# Fitting a nanobody to a Gemmata RNase H domain

The surface this nanobody covers spans several β-strands, a neighbouring loop and one side of a helix. It belongs to an RNase H type-1 domain-containing protein from Gemmata.

Target: MDLGIFFDGLCEPINPGGTACYGYAIYGIGPVGKAVPGCGVFKAGAGMTNNVAEWIALGKALALVRAEKLRPDTVTIYGDSQLVINQLIGDFECNNERLREYRDRCLEHLTELACVWKAHWIPREQNVEADHLARAAYVGRIGRLLPERVKA

Starting nanobody: QVQLQESGGGLVQAGGSLRLSCAASGTISIINAMGWYRQAPGKERELVASIVIPGFKNYADSVKGRFTISRDNAKNTVYLQMNSLKPEDTAVYYCAVRALVSLLGPDEYDYWGQGTQVTVSS

Computed backbone of the complex, before any changes:
């Protein structure tokens, strides 16, 4: 079983301090050629950044794979954050203590999966599925915060 | 709109090889995935292989190790190399494309070729 994980995170309308949202799409689970999508709001306010949202997106995707009790042979990870991808593979040092905690959790998931894994940076134009899912979570949050307006 | 042009089907002996091609044209920037489906007489259409942009590949269990999907980035063309063909591979093979806009809708492919017949004789 070979899995492909696309992930993206955002922090809007301000970074730092906005709402951290995540999106992911996992290929290789269920019917051939169909993604398992996921998205949500992580947190809002102090300490929330684009980088936190990116790490949370990957962590949520990996947690799903473990919760489904899958035994993949390979996991290929795709993301449009050079920081997250390069910190995950060890090419960049992770000096931020909070981001290191998130990275270490992702690495723990990958270790427990006992699979061959690799990660690739991709341009944003090639990560549109995960970006759309993260954006949808944010738009859904804003719709709930506009009490006088019909959601549209 | 995306238009798909298929080629490469035909008659082949068991154990033989064929290579299918599908060229995509039109609004190609919206393409998220390209793939091949097949439908044998009296059976439901099944996904055989797909590529999710930029290059994540999926295969049906029945074709793993025999079929290889690939994409020519410059020409927006997807290929299906079919080796060690068996009589049960006999079907109409369809090229399909999934557009980004369908991520919110059903998980089905949006654009389809007209199909090419593959017949494997014993």
């Amino acid at each position: 079983m070979d899995l492909g994980i696309f992930f993206d995170g955002l922090c809007e309308p301000i970074n730092p301090g906005g709402t951290a949202c995540y999106g992911y799409a996992i290929y290789g689970i269920g019917p051939v050629g169909k993604a398992v999508p996921g998205c949500g709001v992580f947190k809002a306010g102090a300490g929330m950044t684009n980088n936190v949202a990116e790490w949370i997106a990957l962590g949520k995707a990996l947690a799903l794979v473990r919760a489904e009790k899958l035994r993949p042979d390979t996991v290929t990870i795709y993301g449009d954050s050079q920081l997250v991808i390069n910190q995950l593979i060890g090419d960049f040092e992770c000096n931020n203590e909070r981001l290191r905690e998130y990275r270490d959790r992702c690495l723990e998931h990958l270790t427990e999966l006992a699979c061959v894994w690799k990660a690739h940076w991709i341009p944003r134009e090639q990560n549109v599925e995960a970006d759309h899912l993260a954006r949808a979570a944010y738009v859904g949050r804003i719709g709930r915060l506009l009490p006088e307006r019909v959601k549209a | 709109q995306v238009q798909l042009q298929e080629s490469g089907g035909g008659l082949v002996q068991a154990g033989g090889s064929l290579r299918l091609s599908c060229a995509a044209s039109g609004t190609i920037s919206i393409i998220n995935a390209m793939g091949w489906y097949r439908q044998a007489p009296g059976k439901e259409r099944e996904l055989v292989a797909s590529i999710v942009i930029p290059g994540f590949k999926n295969y049906a269990d029945s074709v793993k190790g025999r079929f290889t999907i690939s994409r020519d980035n410059a020409k927006n063309t997807v290929y299906l190399q079919m080796n060690s063909l068996k009589p049960e591979d006999t079907a109409v093979y369809y090229c399909a494309v999934r557009a980004l806009v369908s991520l919110l809708g059903p998980d089905e492919y949006d654009y389809w070729g007209q199909g090419t017949q593959v017949t494997v004789s014993s």

None of these binders has been made or assayed, so every structure and outcome is a prediction. Numbering runs sequentially along each chain, without an antibody scheme. Replacements are always in the binder, and each mutant is built from, and compared with, the best design so far.

## The target's loop and strands

Q: What do Asn58→Asp in CDR2 and Val101→Pro in CDR3 do together?

A: The mutant ranks far better, and both replacements are carried forward. Asp58 rests on the target's Val32, as asparagine did. Val101 had no stable contact, whereas Pro101 sits against Val128 and Glu129 on the target's helix, and the binder's Phe56 now also reaches the target's Asp2. Proline may stiffen CDR3 in a useful shape, though its effect cannot be separated from that of Asp58.

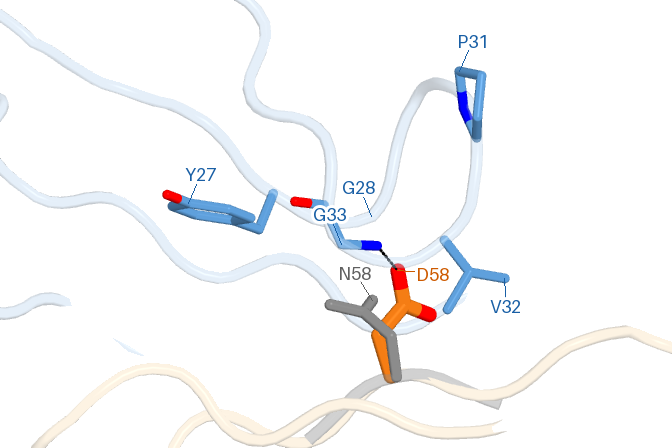
Asn58→Asp near the target's Val32 and Gly33, with the old side chain gray, the new one orange and target residues blue. Throughout, dashed lines are the polar contacts of just the one model drawn; the description keeps to bonds found in a majority of the models.

Q: How does Ile53→Val with Asp58→Gln fare?

A: It ranks far worse. Gln58 keeps the contact with the target's Val32 and adds a hydrogen bond to the Gly33 backbone, but the binder shifts. Position 53 leaves the target's Gln126 for Phe6 and Tyr78, while the binder's Pro54 loses both of those residues and Ile122. Unseating Pro54 plausibly costs more than the new contacts return.

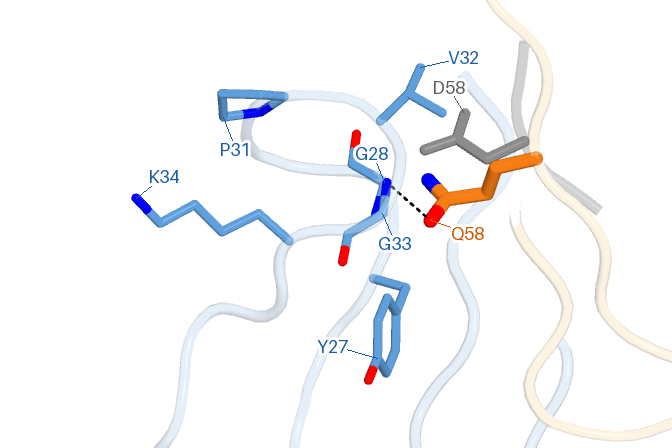
Asp58→Gln beside the target's Val32, Gly33 and Lys34.

Q: What follows from Val52→Pro in CDR2 and Leu103→Arg in CDR3?

A: This pair ranks far worse. Val52 touched the target's Phe6 and Tyr27, but proline keeps only Tyr27. Leu103 lay against the target's His132 and Leu133, whereas arginine finds no lasting partner. The binder moves, and its Ile53 takes over Phe6 and Tyr78 as Pro54 again loses its seat. Lost nonpolar packing in either loop could be responsible.

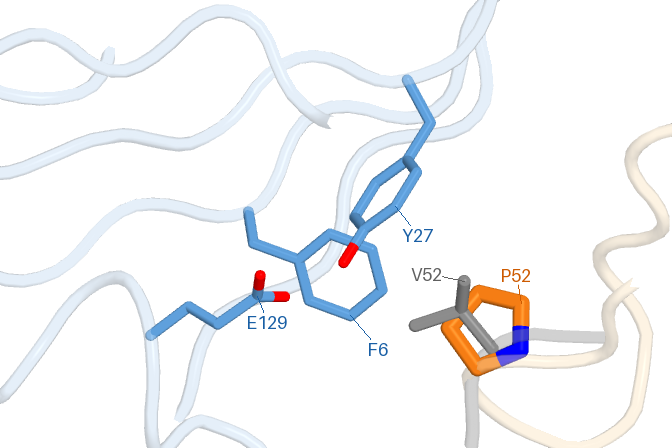
Val52→Pro with the target's Phe6, Tyr27 and Glu129.

Q: And Val52→Leu combined with Ile53→Thr?

A: The mutant ranks better and becomes the best design so far. Both positions keep their target partners: Phe6 and Tyr27 for 52, Gln126 for 53. The binder's Pro54 gains Gln126, and its Ser102 and Leu103 reach the target's Ala35, although Arg98 loses a hydrogen bond to the target's Tyr27 and Leu103 leaves Leu133. Leucine may fill the space by the aromatic rings more fully, and threonine may suit the polar glutamine.

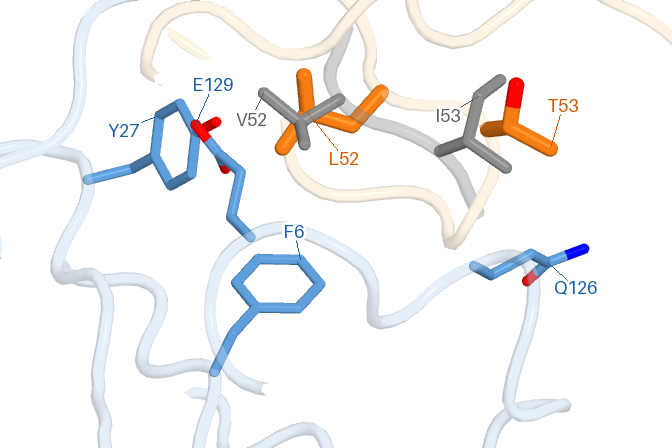
Val52→Leu and Ile53→Thr with the target's Phe6, Tyr27 and Gln126.

Q: What happens with Pro54→Tyr and Pro101→Lys?

A: The result ranks far worse, with no reliable placement of the binder. Pro54 had nestled among the target's Phe6, Tyr78, Ile122 and Gln126, and Pro101 against Val128 and Glu129. Tyrosine may be too large for the first site, and losing both prolines probably loosens the loops.

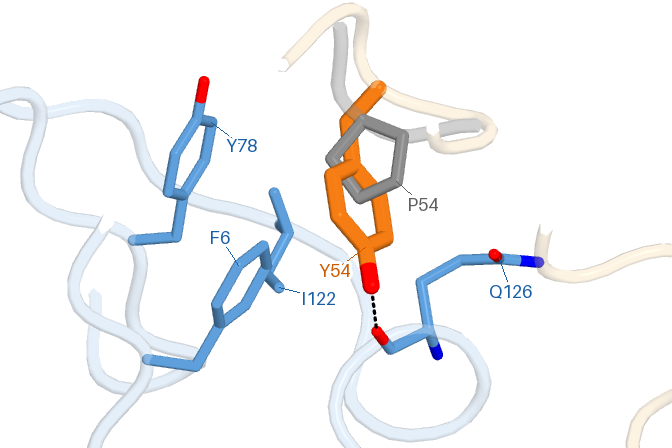
Pro54→Tyr among the target's Phe6, Tyr78, Ile122 and Gln126.

## CDR3 and the target's helix

Q: Where do Gly55→Glu in CDR2 and Leu104→Arg in CDR3 lead?

A: To a mutant that ranks far worse and has no trustworthy bound arrangement. Gly55 only grazed the target's Tyr78, while Leu104 lay across Val128, Glu129 and His132. Arginine could in principle pair with that glutamate, but it gives up a compact nonpolar side chain. The CDR2 turn may also depend on backbone angles that glycine adopts most easily.

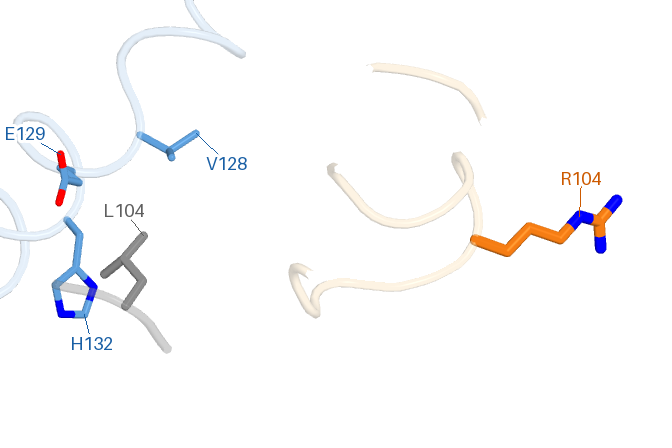
Leu104→Arg, overlaid on the earlier design's pose, by the target's Val128, Glu129 and His132.

Q: What is the effect of Leu103→Phe with Leu104→Pro?

A: The design ranks worse. Leu103 had touched the target's Ala35, Pro37 and Glu129, with a backbone hydrogen bond to Glu129, and Leu104 had covered the helix. Both new residues merely brush the target's His132, and the binder's Ser102 loses hydrogen bonds to Ala35 and Glu129. Both replacements are nonpolar, so the problem appears to be shape.

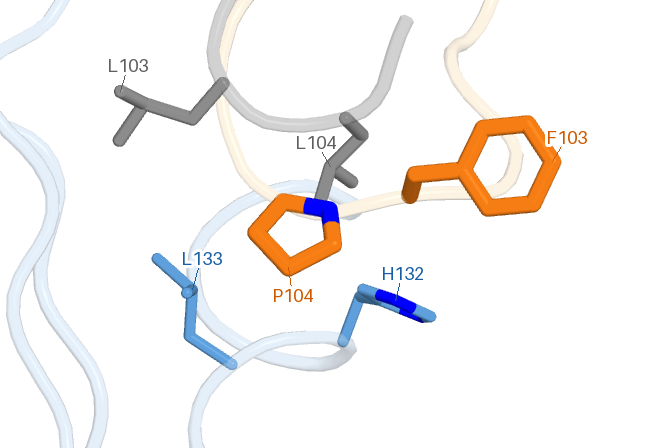
Leu103→Phe and Leu104→Pro near the target's His132 and Leu133, with the earlier binder overlaid on the new pose.

Q: How about Arg98→Pro and Leu103→Tyr, both in CDR3?

A: This mutant ranks worse. Position 98 loses only a faint touch on the target's Gly33, but Tyr103 trades leucine's contacts for His132. The binder's Leu104 now meets the target's Pro37 and forms a backbone hydrogen bond with Ala35, while Pro101 comes off Val128 and Glu129. Either the aromatic ring or the new proline could be rearranging the loop.

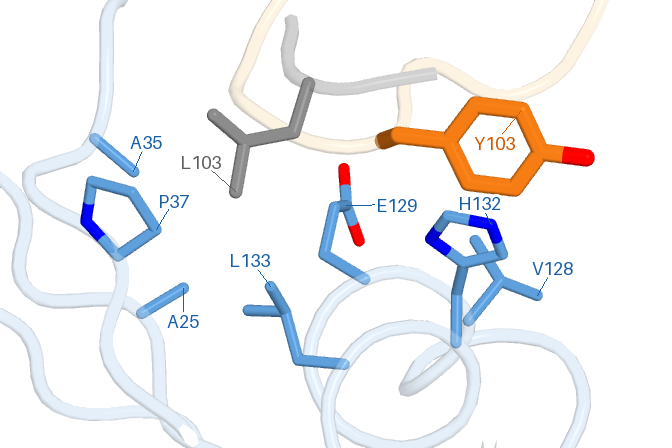
Leu103→Tyr with the target's Ala35, Pro37, Glu129 and His132.

## CDR2 from strands to loop, with CDR3 alongside

Q: What comes of Gly55→Tyr plus Asp58→Gly?

A: It ranks far worse, and the model cannot settle the binder on the target. A bulky ring now occupies the glycine position next to the target's Tyr78. Meanwhile Asp58, which in the best design so far touches the target's Val32 and hydrogen-bonds to the Gly33 backbone, loses its side chain. Crowding and lost anchoring are both plausible causes.

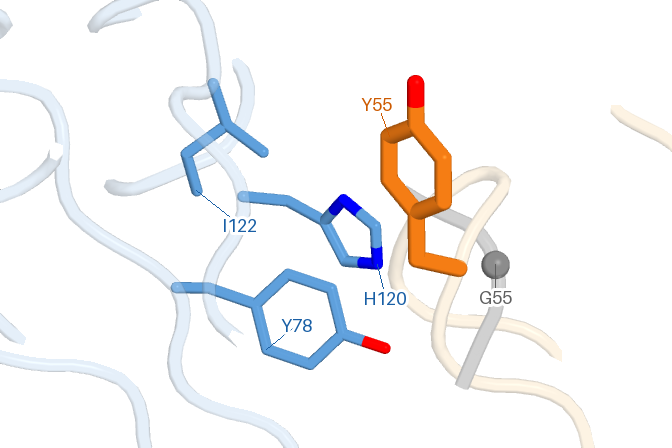
Gly55→Tyr near the target's Tyr78, His120 and Ile122.

Q: How do Leu52→Tyr and Leu104→Ser compare with the two leucines?

A: They rank far worse, leaving the binder's position uncertain. Tyrosine may overfill the space Leu52 occupied against the target's Phe6 and Tyr27. Serine, small and polar, probably cannot cover Val128, Glu129 and His132 on the target as Leu104 did.

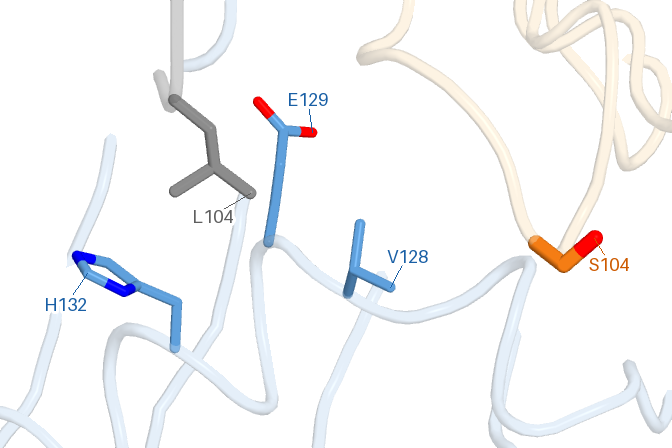
Leu104→Ser, overlaid on the earlier design's pose, beside the target's Val128, Glu129 and His132.

Q: What if Asp58→Trp is paired with Pro101→Ser?

A: The mutant ranks far worse, and no dependable complex emerges. Tryptophan is much larger than the aspartate that fitted against the target's Val32 and Gly33. Serine lacks the rigid ring that rested on the target's Val128 and Glu129. Either change could account for the result.

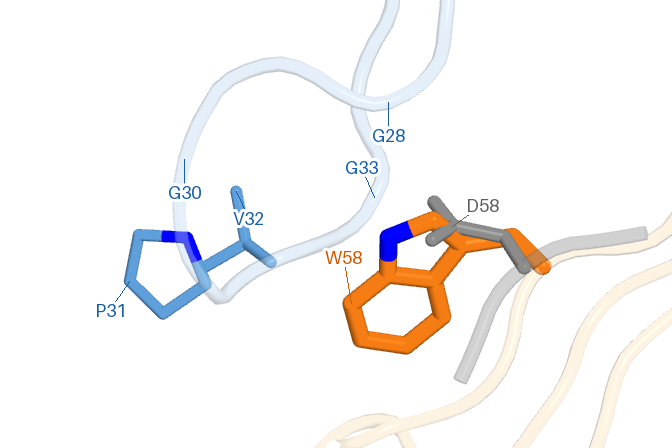
Asp58→Trp by the target's Pro31, Val32 and Gly33.

Q: What do Leu52→Phe and Pro54→Ala change?

A: The design ranks far worse, although the local contacts mostly survive. Phe52 still meets the target's Phe6 and Tyr27, and Ala54 keeps Phe6, Tyr78 and Ile122, losing Gln126. The binder shifts, however: its Pro101 leaves the target's Val128, and Ser102 and Leu103 leave Ala35. A changed fit in CDR2 seems to carry through to CDR3.

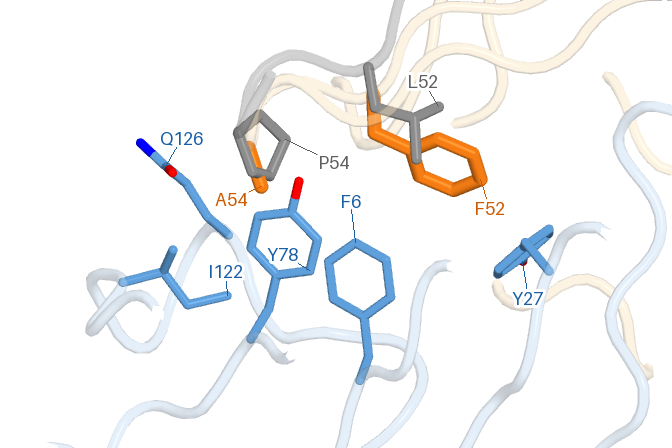
Leu52→Phe and Pro54→Ala with the target's Phe6, Tyr27, Tyr78, Ile122 and Gln126.

Q: What is the outcome of Phe56→Ile with Leu104→Asn?

A: It ranks far worse, without a credible docked structure. Phe56 had spread over the target's Asp2, Leu3, Gly4, Tyr27 and Tyr78, and its backbone hydrogen-bonded to Tyr78. A flat ring can lie close over a strand glycine, which branched isoleucine probably cannot match. Asparagine also puts a polar group where Leu104 covered the target's helix.

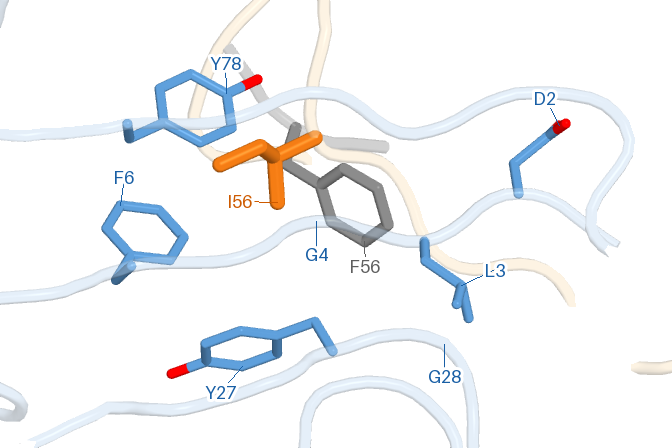
Phe56→Ile, overlaid on the earlier design's pose, over the target's Leu3, Gly4, Tyr27 and Tyr78.

Q: And when Phe56→Ile comes with Thr53→Ile?

A: This also ranks far worse, with the binding position unresolved. Thr53 had touched the target's Gln126, but so did isoleucine in earlier designs. Suspicion therefore falls mainly on losing the Phe56 ring from the target's strands, although that replacement is not tested alone.

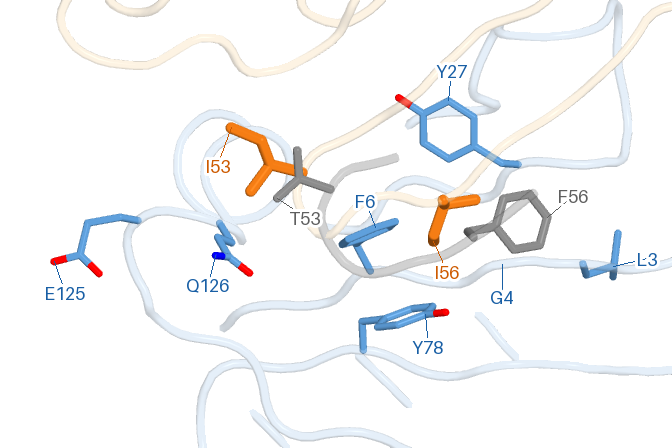
Phe56→Ile and Thr53→Ile with the target's Gly4, Tyr27, Tyr78 and Gln126.

Q: What results from Ser50→Leu in CDR2 and Leu104→Val in CDR3?

A: The mutant ranks better, and both replacements are kept. Ser50 only skimmed the target's Val32 and Gly33, whereas Leu50 sits against Gly33. Val104 retains the target's Val128 and His132 but lets go of Glu129, and the binder's Ser102 loses its hydrogen bonds to Ala35 and Glu129. Added packing at 50 may outweigh these losses, but the contacts do not fully explain the gain.

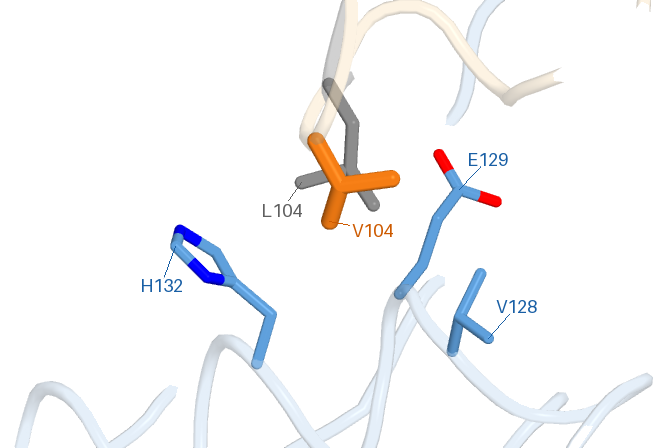
Leu104→Val beside the target's Val128, Glu129 and His132.

## The whole interface

The best design overall carries Ser50→Leu, Val52→Leu, Ile53→Thr, Asn58→Asp, Val101→Pro and Leu104→Val. It ranks far better than the start, and its interface is predicted with confidence.

Final nanobody: QVQLQESGGGLVQAGGSLRLSCAASGTISIINAMGWYRQAPGKERELVALILTPGFKDYADSVKGRFTISRDNAKNTVYLQMNSLKPEDTAVYYCAVRALPSLVGPDEYDYWGQGTQVTVSS

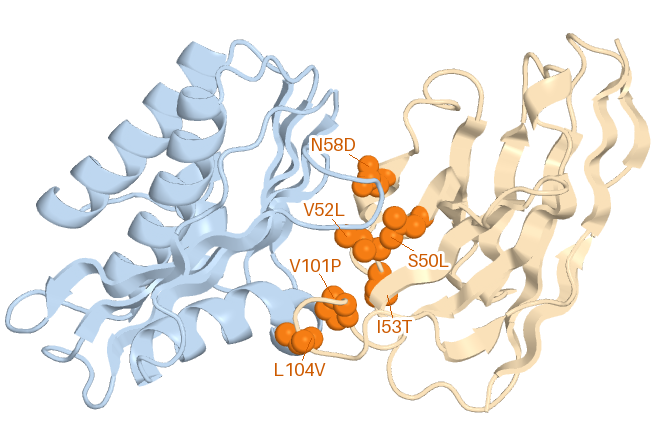
The final complex, with the target pale blue, the binder pale orange and side chains that differ from the start as orange spheres.

Q: What does this target want from a binder?

A: Every mutant combines two replacements, so preferences at single positions are inferences. On the target's strands, the predictions favor a medium aliphatic side chain at binder position 52 against Phe6 and Tyr27, proline at 54 among Phe6, Tyr78 and Ile122, glycine at 55, and a phenylalanine ring at 56 over Gly4. Threonine at 53 suits the nearby Gln126.

Along the target's loop, they favor the binder's Leu47 and Leu50 on Val32 and Gly33, with a short polar residue, Asp58, bonding to the backbone. The final model also has a salt bridge from the binder's Asp107 to the target's Lys34. On the target's helix, they favor proline at 101, leucine at 103 and valine or leucine at 104.

The changes to avoid, on these predictions, are aromatics at 52 or 103, polar or charged residues at 104, very large or absent side chains at 58, and replacements of Pro54, Gly55, Phe56 or Pro101. An extra hydrogen bond appears to matter less than keeping both CDR2 and CDR3 seated.